# Designing a minibinder for ribosomal protein bS6

How can a small helical protein cover a surface that mixes exposed aromatic and aliphatic side chains with charges of both signs? This is the problem posed by a site on small ribosomal subunit protein bS6 that spans several strands, nearby loops and a helix. All structures and binding outcomes here are computed predictions, and none comes from an experiment.

Target sequence: MNEYELTVLIHPDLEANLDAALDKVRALIKDNGGEITKEDNWGKKKLAYQIRREDFAVYVYFEATLPSDAPRKISSTLNITDEVLRYLLVKTDEKTRQALAEQRERSEKMAAEAAEADA

Starting binder, 75 residues: SLRELFRRIFRRFAEANGEKAAREGRENFLERLAQAPEIDLTSVLRALRTMFLSPPHVDVDVFEETKQMIVDAFQ

This is the structural model for those sequences.
């Protein structure tokens, strides 16, 4: 099991029914043995170039743990998923993971020190 | 410095995607970053993804290269 980051660009016409489109992505991850650890809707954004004649897309960000054979299978299916205009699936390298964890620890420590000072 | 880091990122992106994509990608990056409550590793990596997903093609190797530039700068 390795940590992965998946960003999907969802067809803007689906904004009103986004959960239906995301259920396909969620199922794809889970059916390939993955576990979603974070899901974050970044909203509808203008594209620099049209993708399939669309000027906008809804950006949705996932973090997941995946078995080693899942990324290829997920990518292959996303390539033929009409609801998904574009995706970026990348493995979280150890250096990036450690840097994010260190930032989180520093932020939590600062918040705890500020709260104690106010007490 | 963050100014030099962003200059390196935009230059590498332009080399891979061309000047039109670079102009639009930079604006997406800066717009996303302006919406962040603070400039940190998380917010810059988020902005990077917004930039890289806007061109017609995503070069994963270039994305990973620029991601490491950011990680190194925040280490």
């Amino acid at each position: 099991m390795n940590e992965y980051e998946l960003t999907v660009l969802i067809h803007p016409d689906l904004e009103a029914n986004l959960d239906a489109a995301l259920d396909k992505v969620r199922a794809l991850i889970k059916d390939n043995g993955g576990e979603i650890t974070k899901e974050d809707n970044w909203g509808k954004k203008k594209l620099a170039y049209q993708i399939r004649r669309e000027d906008f897309a809804v950006y949705v960000y996932f973090e997941a743990t995946l078995p080693s054979d899942a990324p290829r299978k997920i990518s292959s299916t996303l390539n033929i998923t009409d609801e998904v205009l574009r995706y970026l699936l990348v493995k979280t390298d150890e250096k990036t993971r450690q840097a994010l964890a260190e930032q989180r620890e520093r932020s939590e420590k600062m918040a705890a020190e500020a709260a104690e000072a106010d007490a | 410095s963050l100014r030099e880091l962003f200059r390196r990122i935009f230059r590498r992106f332009a080399e891979a995607n061309g000047e039109k994509a670079a102009r639009e990608g930079r604006e997406n990056f800066l717009e996303r970053l302006a919406q962040a409550p603070e400039i940190d590793l998380t917010s810059v990596l988020r902005a990077l993804r917004t930039m890289f997903l806007s061109p017609p093609h995503v070069d994963v190797d270039v994305f990973e290269e620029t991601k490491q530039m950011i990680v190194d700068a925040f280490q």

Each mutant of the binder is compared with the reference, the best design so far, which at first is the starting binder.

## 1. Pro55→Leu

What does Pro55→Leu do in the loop after helix 3? The modelled interaction gets stronger, and the mutant becomes the reference. Either residue hydrogen-bonds through its backbone to target Arg86. The gains lie nearby: binder Thr50 now touches and hydrogen-bonds to target Tyr59, and binder Ser54 meets target Leu47. Removing proline's ring may let this segment settle differently, at least in this sequence.

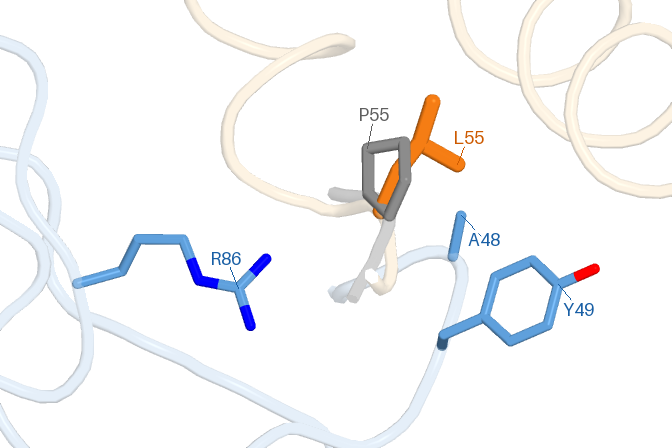
Pro55→Leu near target Ala48, Tyr49 and Arg86, with the old side chain gray, the new one orange and target residues blue. Throughout, dashed lines are the polar contacts of just the one model drawn; the description keeps to bonds found in a majority of the models.

## 2. Lys20→Glu

Does reversing a charge on helix 2 with Lys20→Glu matter? Predicted binding stays about the same, so the reference stands. Both side chains only graze target Tyr49, which probably leaves their charge little to act on.

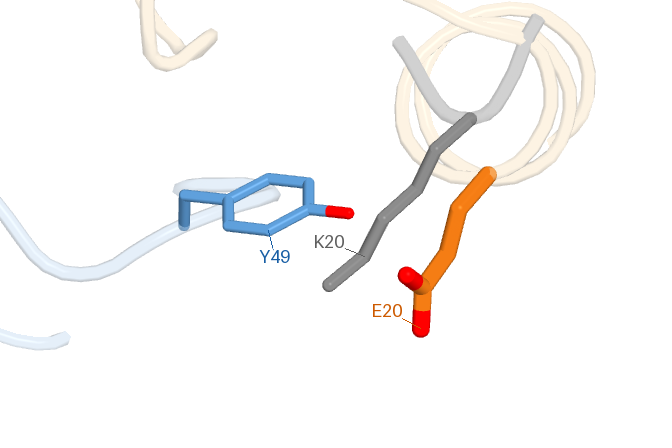
Lys20→Glu beside target Tyr49.

## 3. Glu24→Arg

What about the opposite reversal one turn along, Glu24→Arg? This mutant is more likely to bind, by the model, and is carried forward. Arginine lies against target Tyr49, as glutamate does. New hydrogen bonds form around it, from the backbone of binder Ala21 to target Tyr49, and from binder Asn28 and Ser54 to the backbones of target Lys46 and Ala48, respectively. The benefit may come from better seating against this whole target loop.

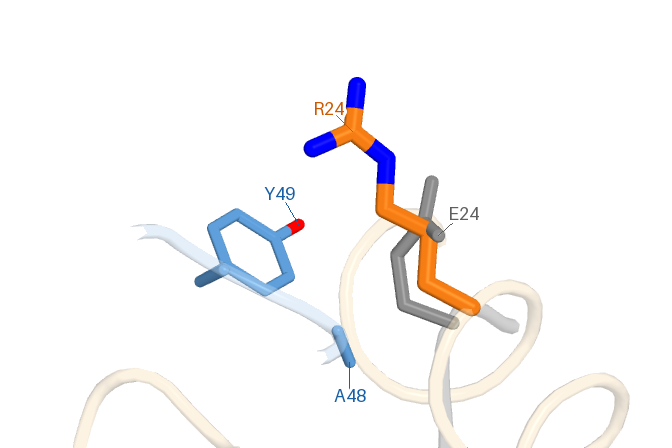
Glu24→Arg with target Ala48 and Tyr49.

## 4. Arg46→Lys

How does Arg46→Lys fare on helix 3? The model sees little difference, and arginine stays. Lysine rests on target Trp42 just as arginine does. Both are long, flexible and positive, properties that generally suit the face of an aromatic ring.

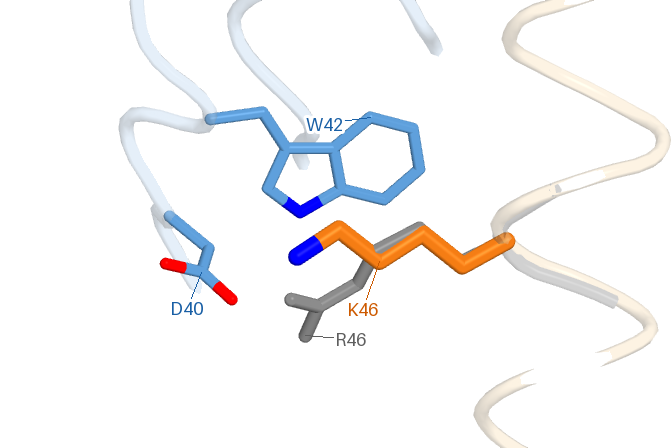
Arg46→Lys with target Asp40 and Trp42.

## 5. Thr42→Phe + Thr50→Leu + Ser54→Trp

What happens when Thr42→Phe + Thr50→Leu + Ser54→Trp adds hydrophobic bulk to helix 3? The modelled interaction gets far weaker, and the set is dropped. Binder Phe42 reaches target Trp42, Tyr61 and Leu100, but position 50 loses its backbone hydrogen bond to target Tyr59, and position 54 loses those to target Ala48 and Tyr49. Binder Ala21 and Asn28 also let go of that loop. The bulk plausibly pushes it away, though no single mutation can be blamed.

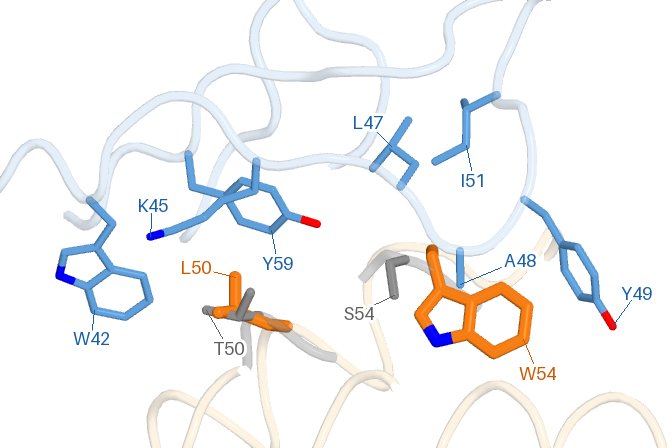
Ser54→Trp and Thr50→Leu among target Trp42, Ala48, Tyr49 and Tyr59.

## 6. Thr50→Val

What follows from Thr50→Val, which trades a hydroxyl for a methyl on helix 3? Expected binding is essentially unchanged, and the reference keeps threonine. Valine has nearly the same shape, preserving the packing against target Lys45 and Tyr59 and the backbone hydrogen bond to the latter. Its added contact with target Trp42 brings no clear benefit.

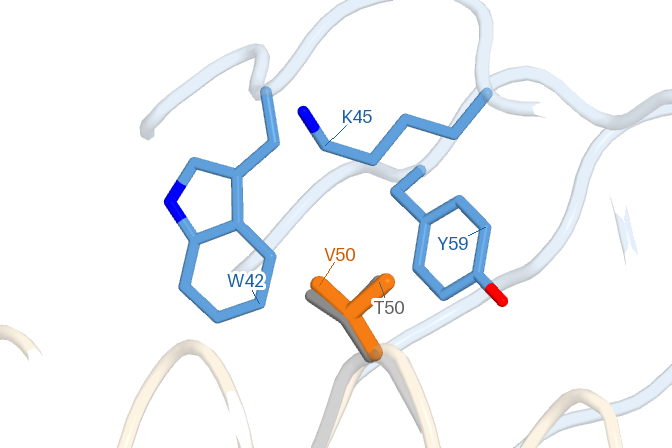
Thr50→Val with target Trp42, Lys45 and Tyr59.

## 7. Val71→Gln

How does helix 4 take Val71→Gln? The mutation is expected to hurt badly, so valine remains. Valine sits against target Lys95 and Thr96, whereas glutamine hydrogen-bonds to target Asp93 and Thr96. Farther off, binder Arg24 loses its packing with target Tyr49, as does binder Leu53 with target Arg86. An amide must shed water to form such bonds, which may be why they fail to repay the lost nonpolar contact.

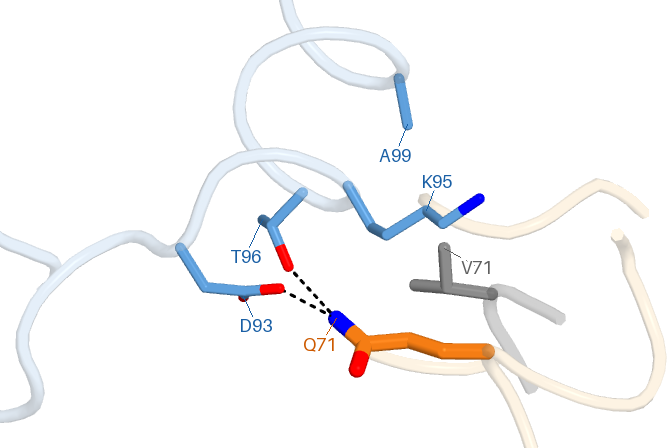
Val71→Gln with target Asp93, Lys95, Thr96 and Ala99.

## 8. Arg32→Glu

What is the effect of Arg32→Glu on helix 2? It strengthens the modelled interaction and gives a new reference. Arginine places a positive charge beside target Lys45, while glutamate forms a salt bridge with it. Turning repulsion into attraction is the likely reason, although hydrogen bonds to target Ala48 and Tyr49 also shift.

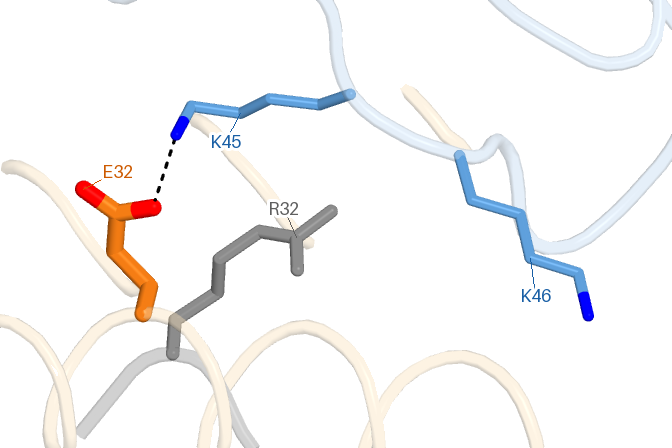
Arg32→Glu beside target Lys45 and Lys46.

## 9. Arg46→Tyr

Does Arg46→Tyr, which removes a positive charge from helix 3, help or hurt? By the model, this mutant is much less likely to bind, and it is set aside. Tyrosine keeps the contact with target Trp42 and replaces a like-charge approach to target Lys45 with a hydrogen bond, which looks favorable. However, binder Phe52 leaves target Leu88, and binder Ser54 loses its backbone bond to target Ala48. The rigid ring may displace the helix.

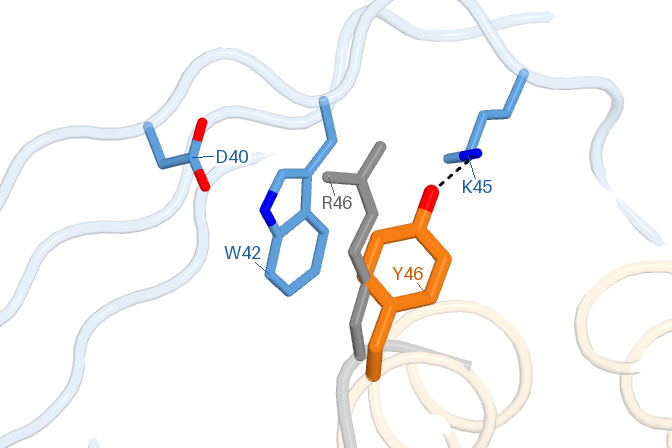
Arg46→Tyr with target Asp40, Trp42 and Lys45.

## 10. Ala21→Val + Arg24→Leu + Phe63→Leu

What comes of Ala21→Val + Arg24→Leu + Phe63→Leu, across helices 2 and 4? Predicted binding falls sharply, and none is kept. Binder Val21 still touches target Tyr49, and position 24 moves from target Ala48 to that same ring. Binder Leu63 only brushes target Leu88, where phenylalanine covers both Leu88 and Val90. That thinner packing is a plausible cause, but the mutations are not tested separately.

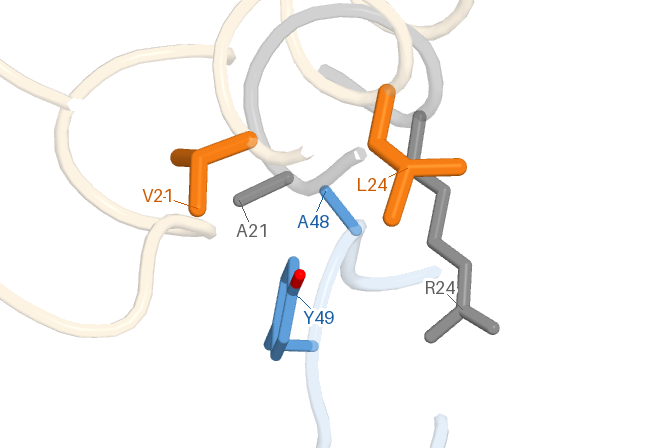
Arg24→Leu and Ala21→Val beside target Ala48 and Tyr49.

## 11. Arg49→His

How does Arg49→His on helix 3 compare? The modelled interaction gets weaker, so arginine is retained. Histidine still lies against target Trp42 and Tyr61, but offers target Glu5 a hydrogen bond in place of a salt bridge. Binder Lys67 also loses its bridge to target Asp93. A shorter, mostly neutral side chain seems a poorer partner for the target's acid.

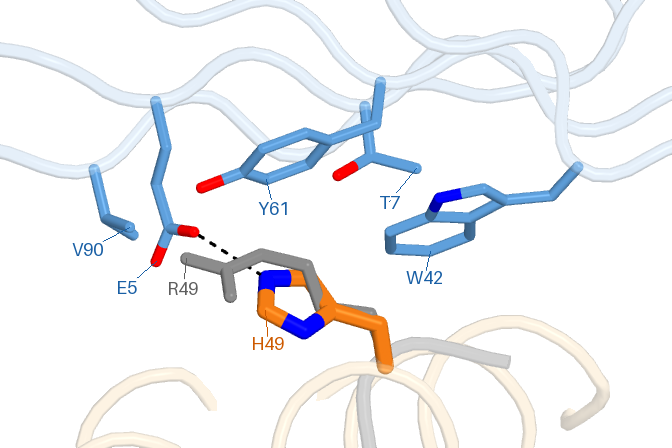
Arg49→His among target Glu5, Thr7, Trp42, Tyr61 and Val90.

## 12. Lys20→Glu + Thr50→Val + Phe52→Thr

What does Lys20→Glu + Thr50→Val + Phe52→Thr do on helices 2 and 3? The combination is expected to help, and all three enter the reference. Binder Glu20 stays marginal, Val50 adds contact with target Trp42, and Thr52 gives up most of phenylalanine's contact with target Leu88. The backbones of binder Ala21 and Pro56 gain hydrogen bonds to target Tyr49 and Arg86, respectively. The first two mutations are neutral alone in earlier references, so the gain could reflect Thr52 or a joint effect.

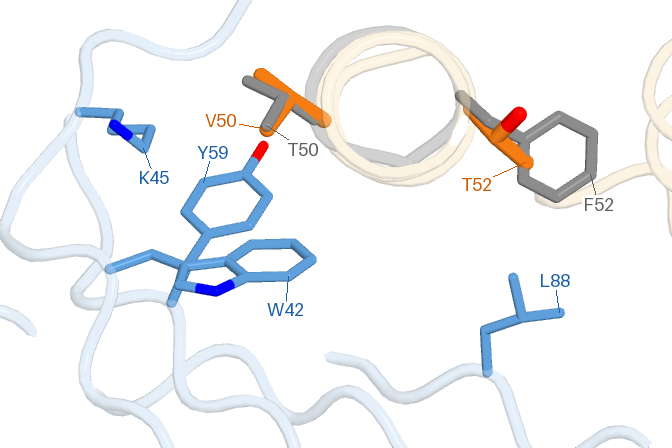
Thr50→Val and Phe52→Thr with target Trp42, Lys45, Tyr59 and Leu88.

## 13. Leu55→Pro

What if Leu55→Pro restores the original loop residue? The prediction hardly moves, and leucine stays. The backbone bond to target Arg86 survives, though some contacts elsewhere lapse, including that of binder Asn28 with target Lys46. Leucine's earlier advantage apparently depends on the surrounding sequence.

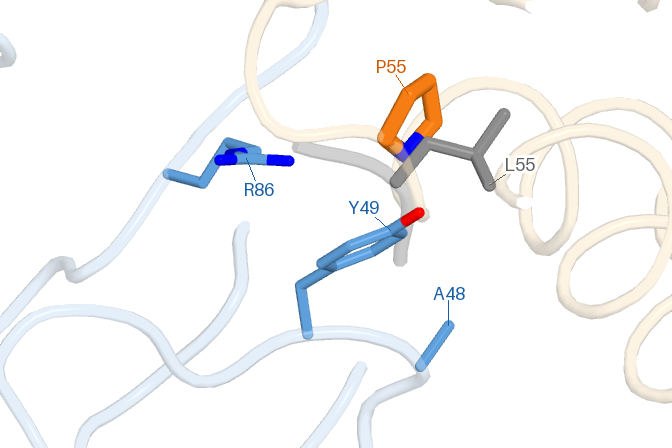
Leu55→Pro near target Ala48, Tyr49 and Arg86.

## 14. Arg46→His

Where does Arg46→His on helix 3 leave the binder? It is less likely to bind, by the model, and the reference holds. Histidine touches target Trp42 and avoids the like charge of target Lys45, so the contacts do not explain the loss. Taken with lysine and tyrosine, it suggests that a long, flexible cation suits this position better than a ring.

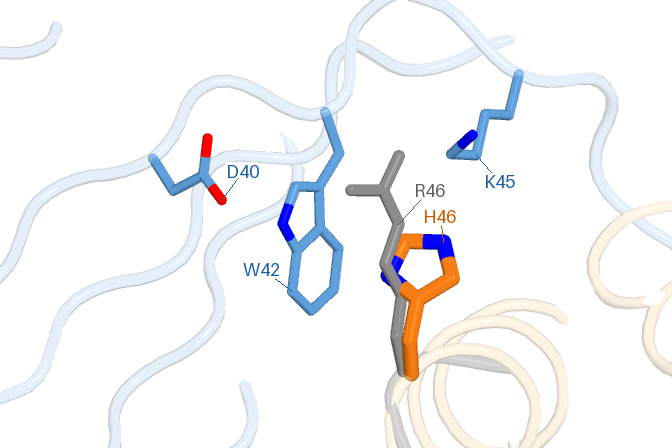
Arg46→His with target Asp40, Trp42 and Lys45.

## 15. Asn28→Thr

Does Asn28→Thr on helix 2 change anything? The modelled interaction is about as strong as before, and asparagine remains. Threonine gives up the hydrogen bond to the backbone of target Lys46 and only skims target Ala48, while binder Leu55 gains contact with target Tyr49. The lost bond seems either minor or compensated.

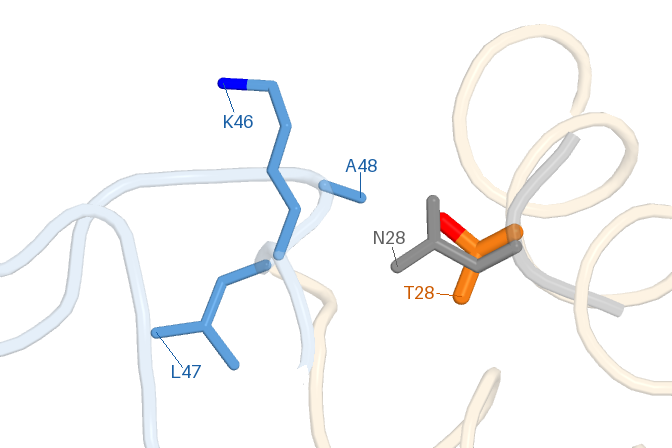
Asn28→Thr beside target Lys46, Leu47 and Ala48.

## 16. Phe63→Tyr

What does the added hydroxyl of Phe63→Tyr do on helix 4? It is expected neither to help nor to hurt, and is not adopted. The ring still covers target Leu88 and Val90, and now hydrogen-bonds to target Glu5, which also gains a salt bridge from binder Lys67. The shared aromatic packing probably matters more than these polar additions.

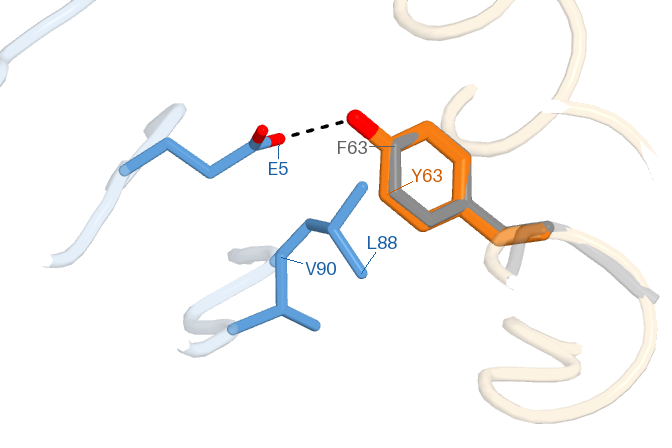
Phe63→Tyr with target Glu5, Leu88 and Val90.

## 17. Gln68→Glu

How does Gln68→Glu, amide to acid on helix 4, turn out? Predicted binding holds level, leaving the reference as it is. Glutamine hydrogen-bonds to target Asp93 and Thr96, while glutamate makes only glancing contact with target Lys95. Those bonds seem to add little, perhaps because water can replace them.

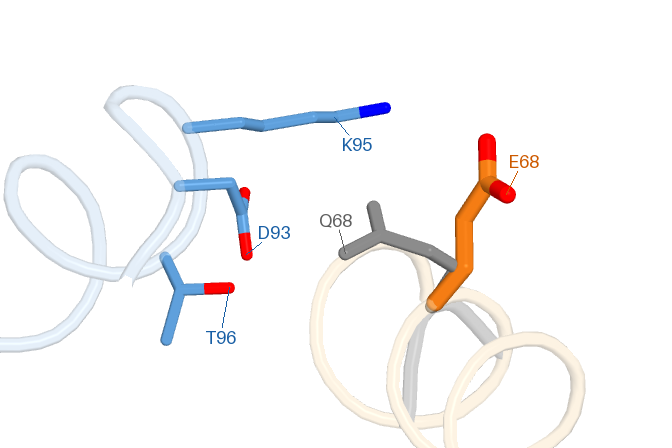
Gln68→Glu with target Asp93, Lys95 and Thr96.

## 18. Arg7→Glu

Does Arg7→Glu on helix 1 affect binding? The mutant is about as likely to bind, by the model, and is not carried forward. Neither residue has a lasting contact with the target, so the charge here probably matters little.

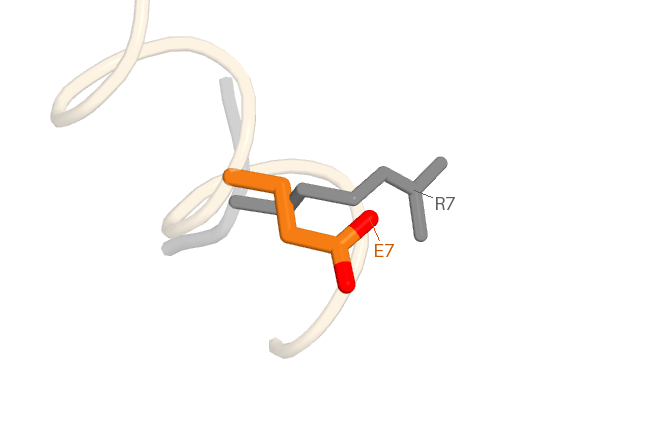
Arg7→Glu, with no target residue near enough to draw.

## 19. Arg46→Val + Arg49→Tyr + Leu55→Phe

What results from Arg46→Val + Arg49→Tyr + Leu55→Phe, in helix 3 and the following loop? The modelled interaction becomes much weaker, and the reference stands. Valine still touches target Trp42, and phenylalanine adds packing with target Ala48 and Tyr49. The binder's new tyrosine reduces the salt bridge with target Glu5 to a hydrogen bond, and binder Leu53 loses its backbone bond to target Arg86. Harm from removing both arginines would fit the earlier single mutants, but each mutation's share is unknown.

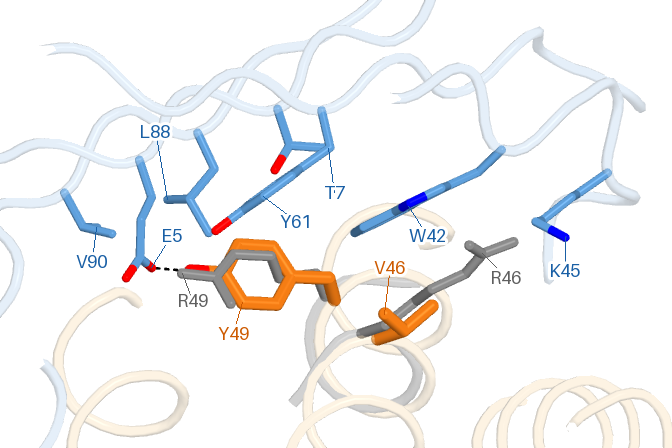
Arg49→Tyr and Arg46→Val among target Glu5, Thr7, Trp42, Lys45 and Tyr61.

## What the target wants from a binder

The best design is mutant 12, which carries Lys20→Glu + Glu24→Arg + Arg32→Glu + Thr50→Val + Phe52→Thr + Pro55→Leu. By the model, it is far more likely to bind than the start, and its interface is predicted with confidence.

Final sequence: SLRELFRRIFRRFAEANGEEAARRGRENFLEELAQAPEIDLTSVLRALRVMTLSLPHVDVDVFEETKQMIVDAFQ

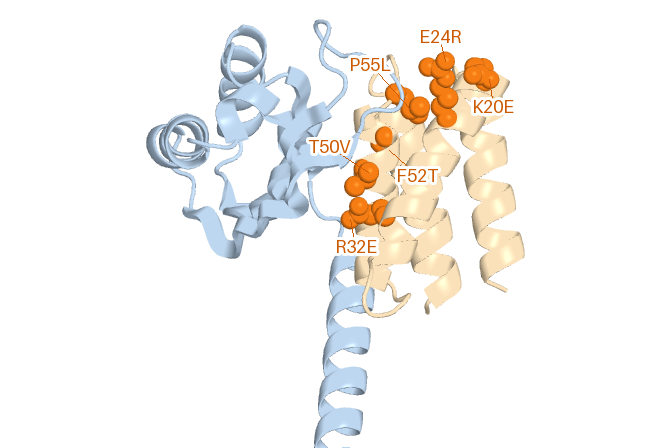
The final complex, with the target pale blue, the binder pale orange and side chains that differ from the start as orange spheres.

The predictions favor charges matched to their surroundings: an acid at binder position 32 for target Lys45, arginine at 49 for target Glu5, and arginine or lysine at 46 against target Trp42. At binder position 24, they prefer arginine to glutamate.

For packing, they favor valine over glutamine at binder position 71, against target Lys95 and Thr96, and probably an aromatic ring at 63, over target Leu88 and Val90. Binder Leu53 lies across the target's strands, though no mutant tests it. Small residues at binder positions 50 and 54 appear to preserve backbone hydrogen bonds to target Tyr59, Ala48 and Tyr49, while binder positions 7, 20, 28 and 68 tolerate the changes tried.

On the binder, the predictions disfavor rings in place of Arg46 or Arg49, combined bulk at 42, 50 and 54, and trading the nonpolar contact of Val71 for hydrogen bonds.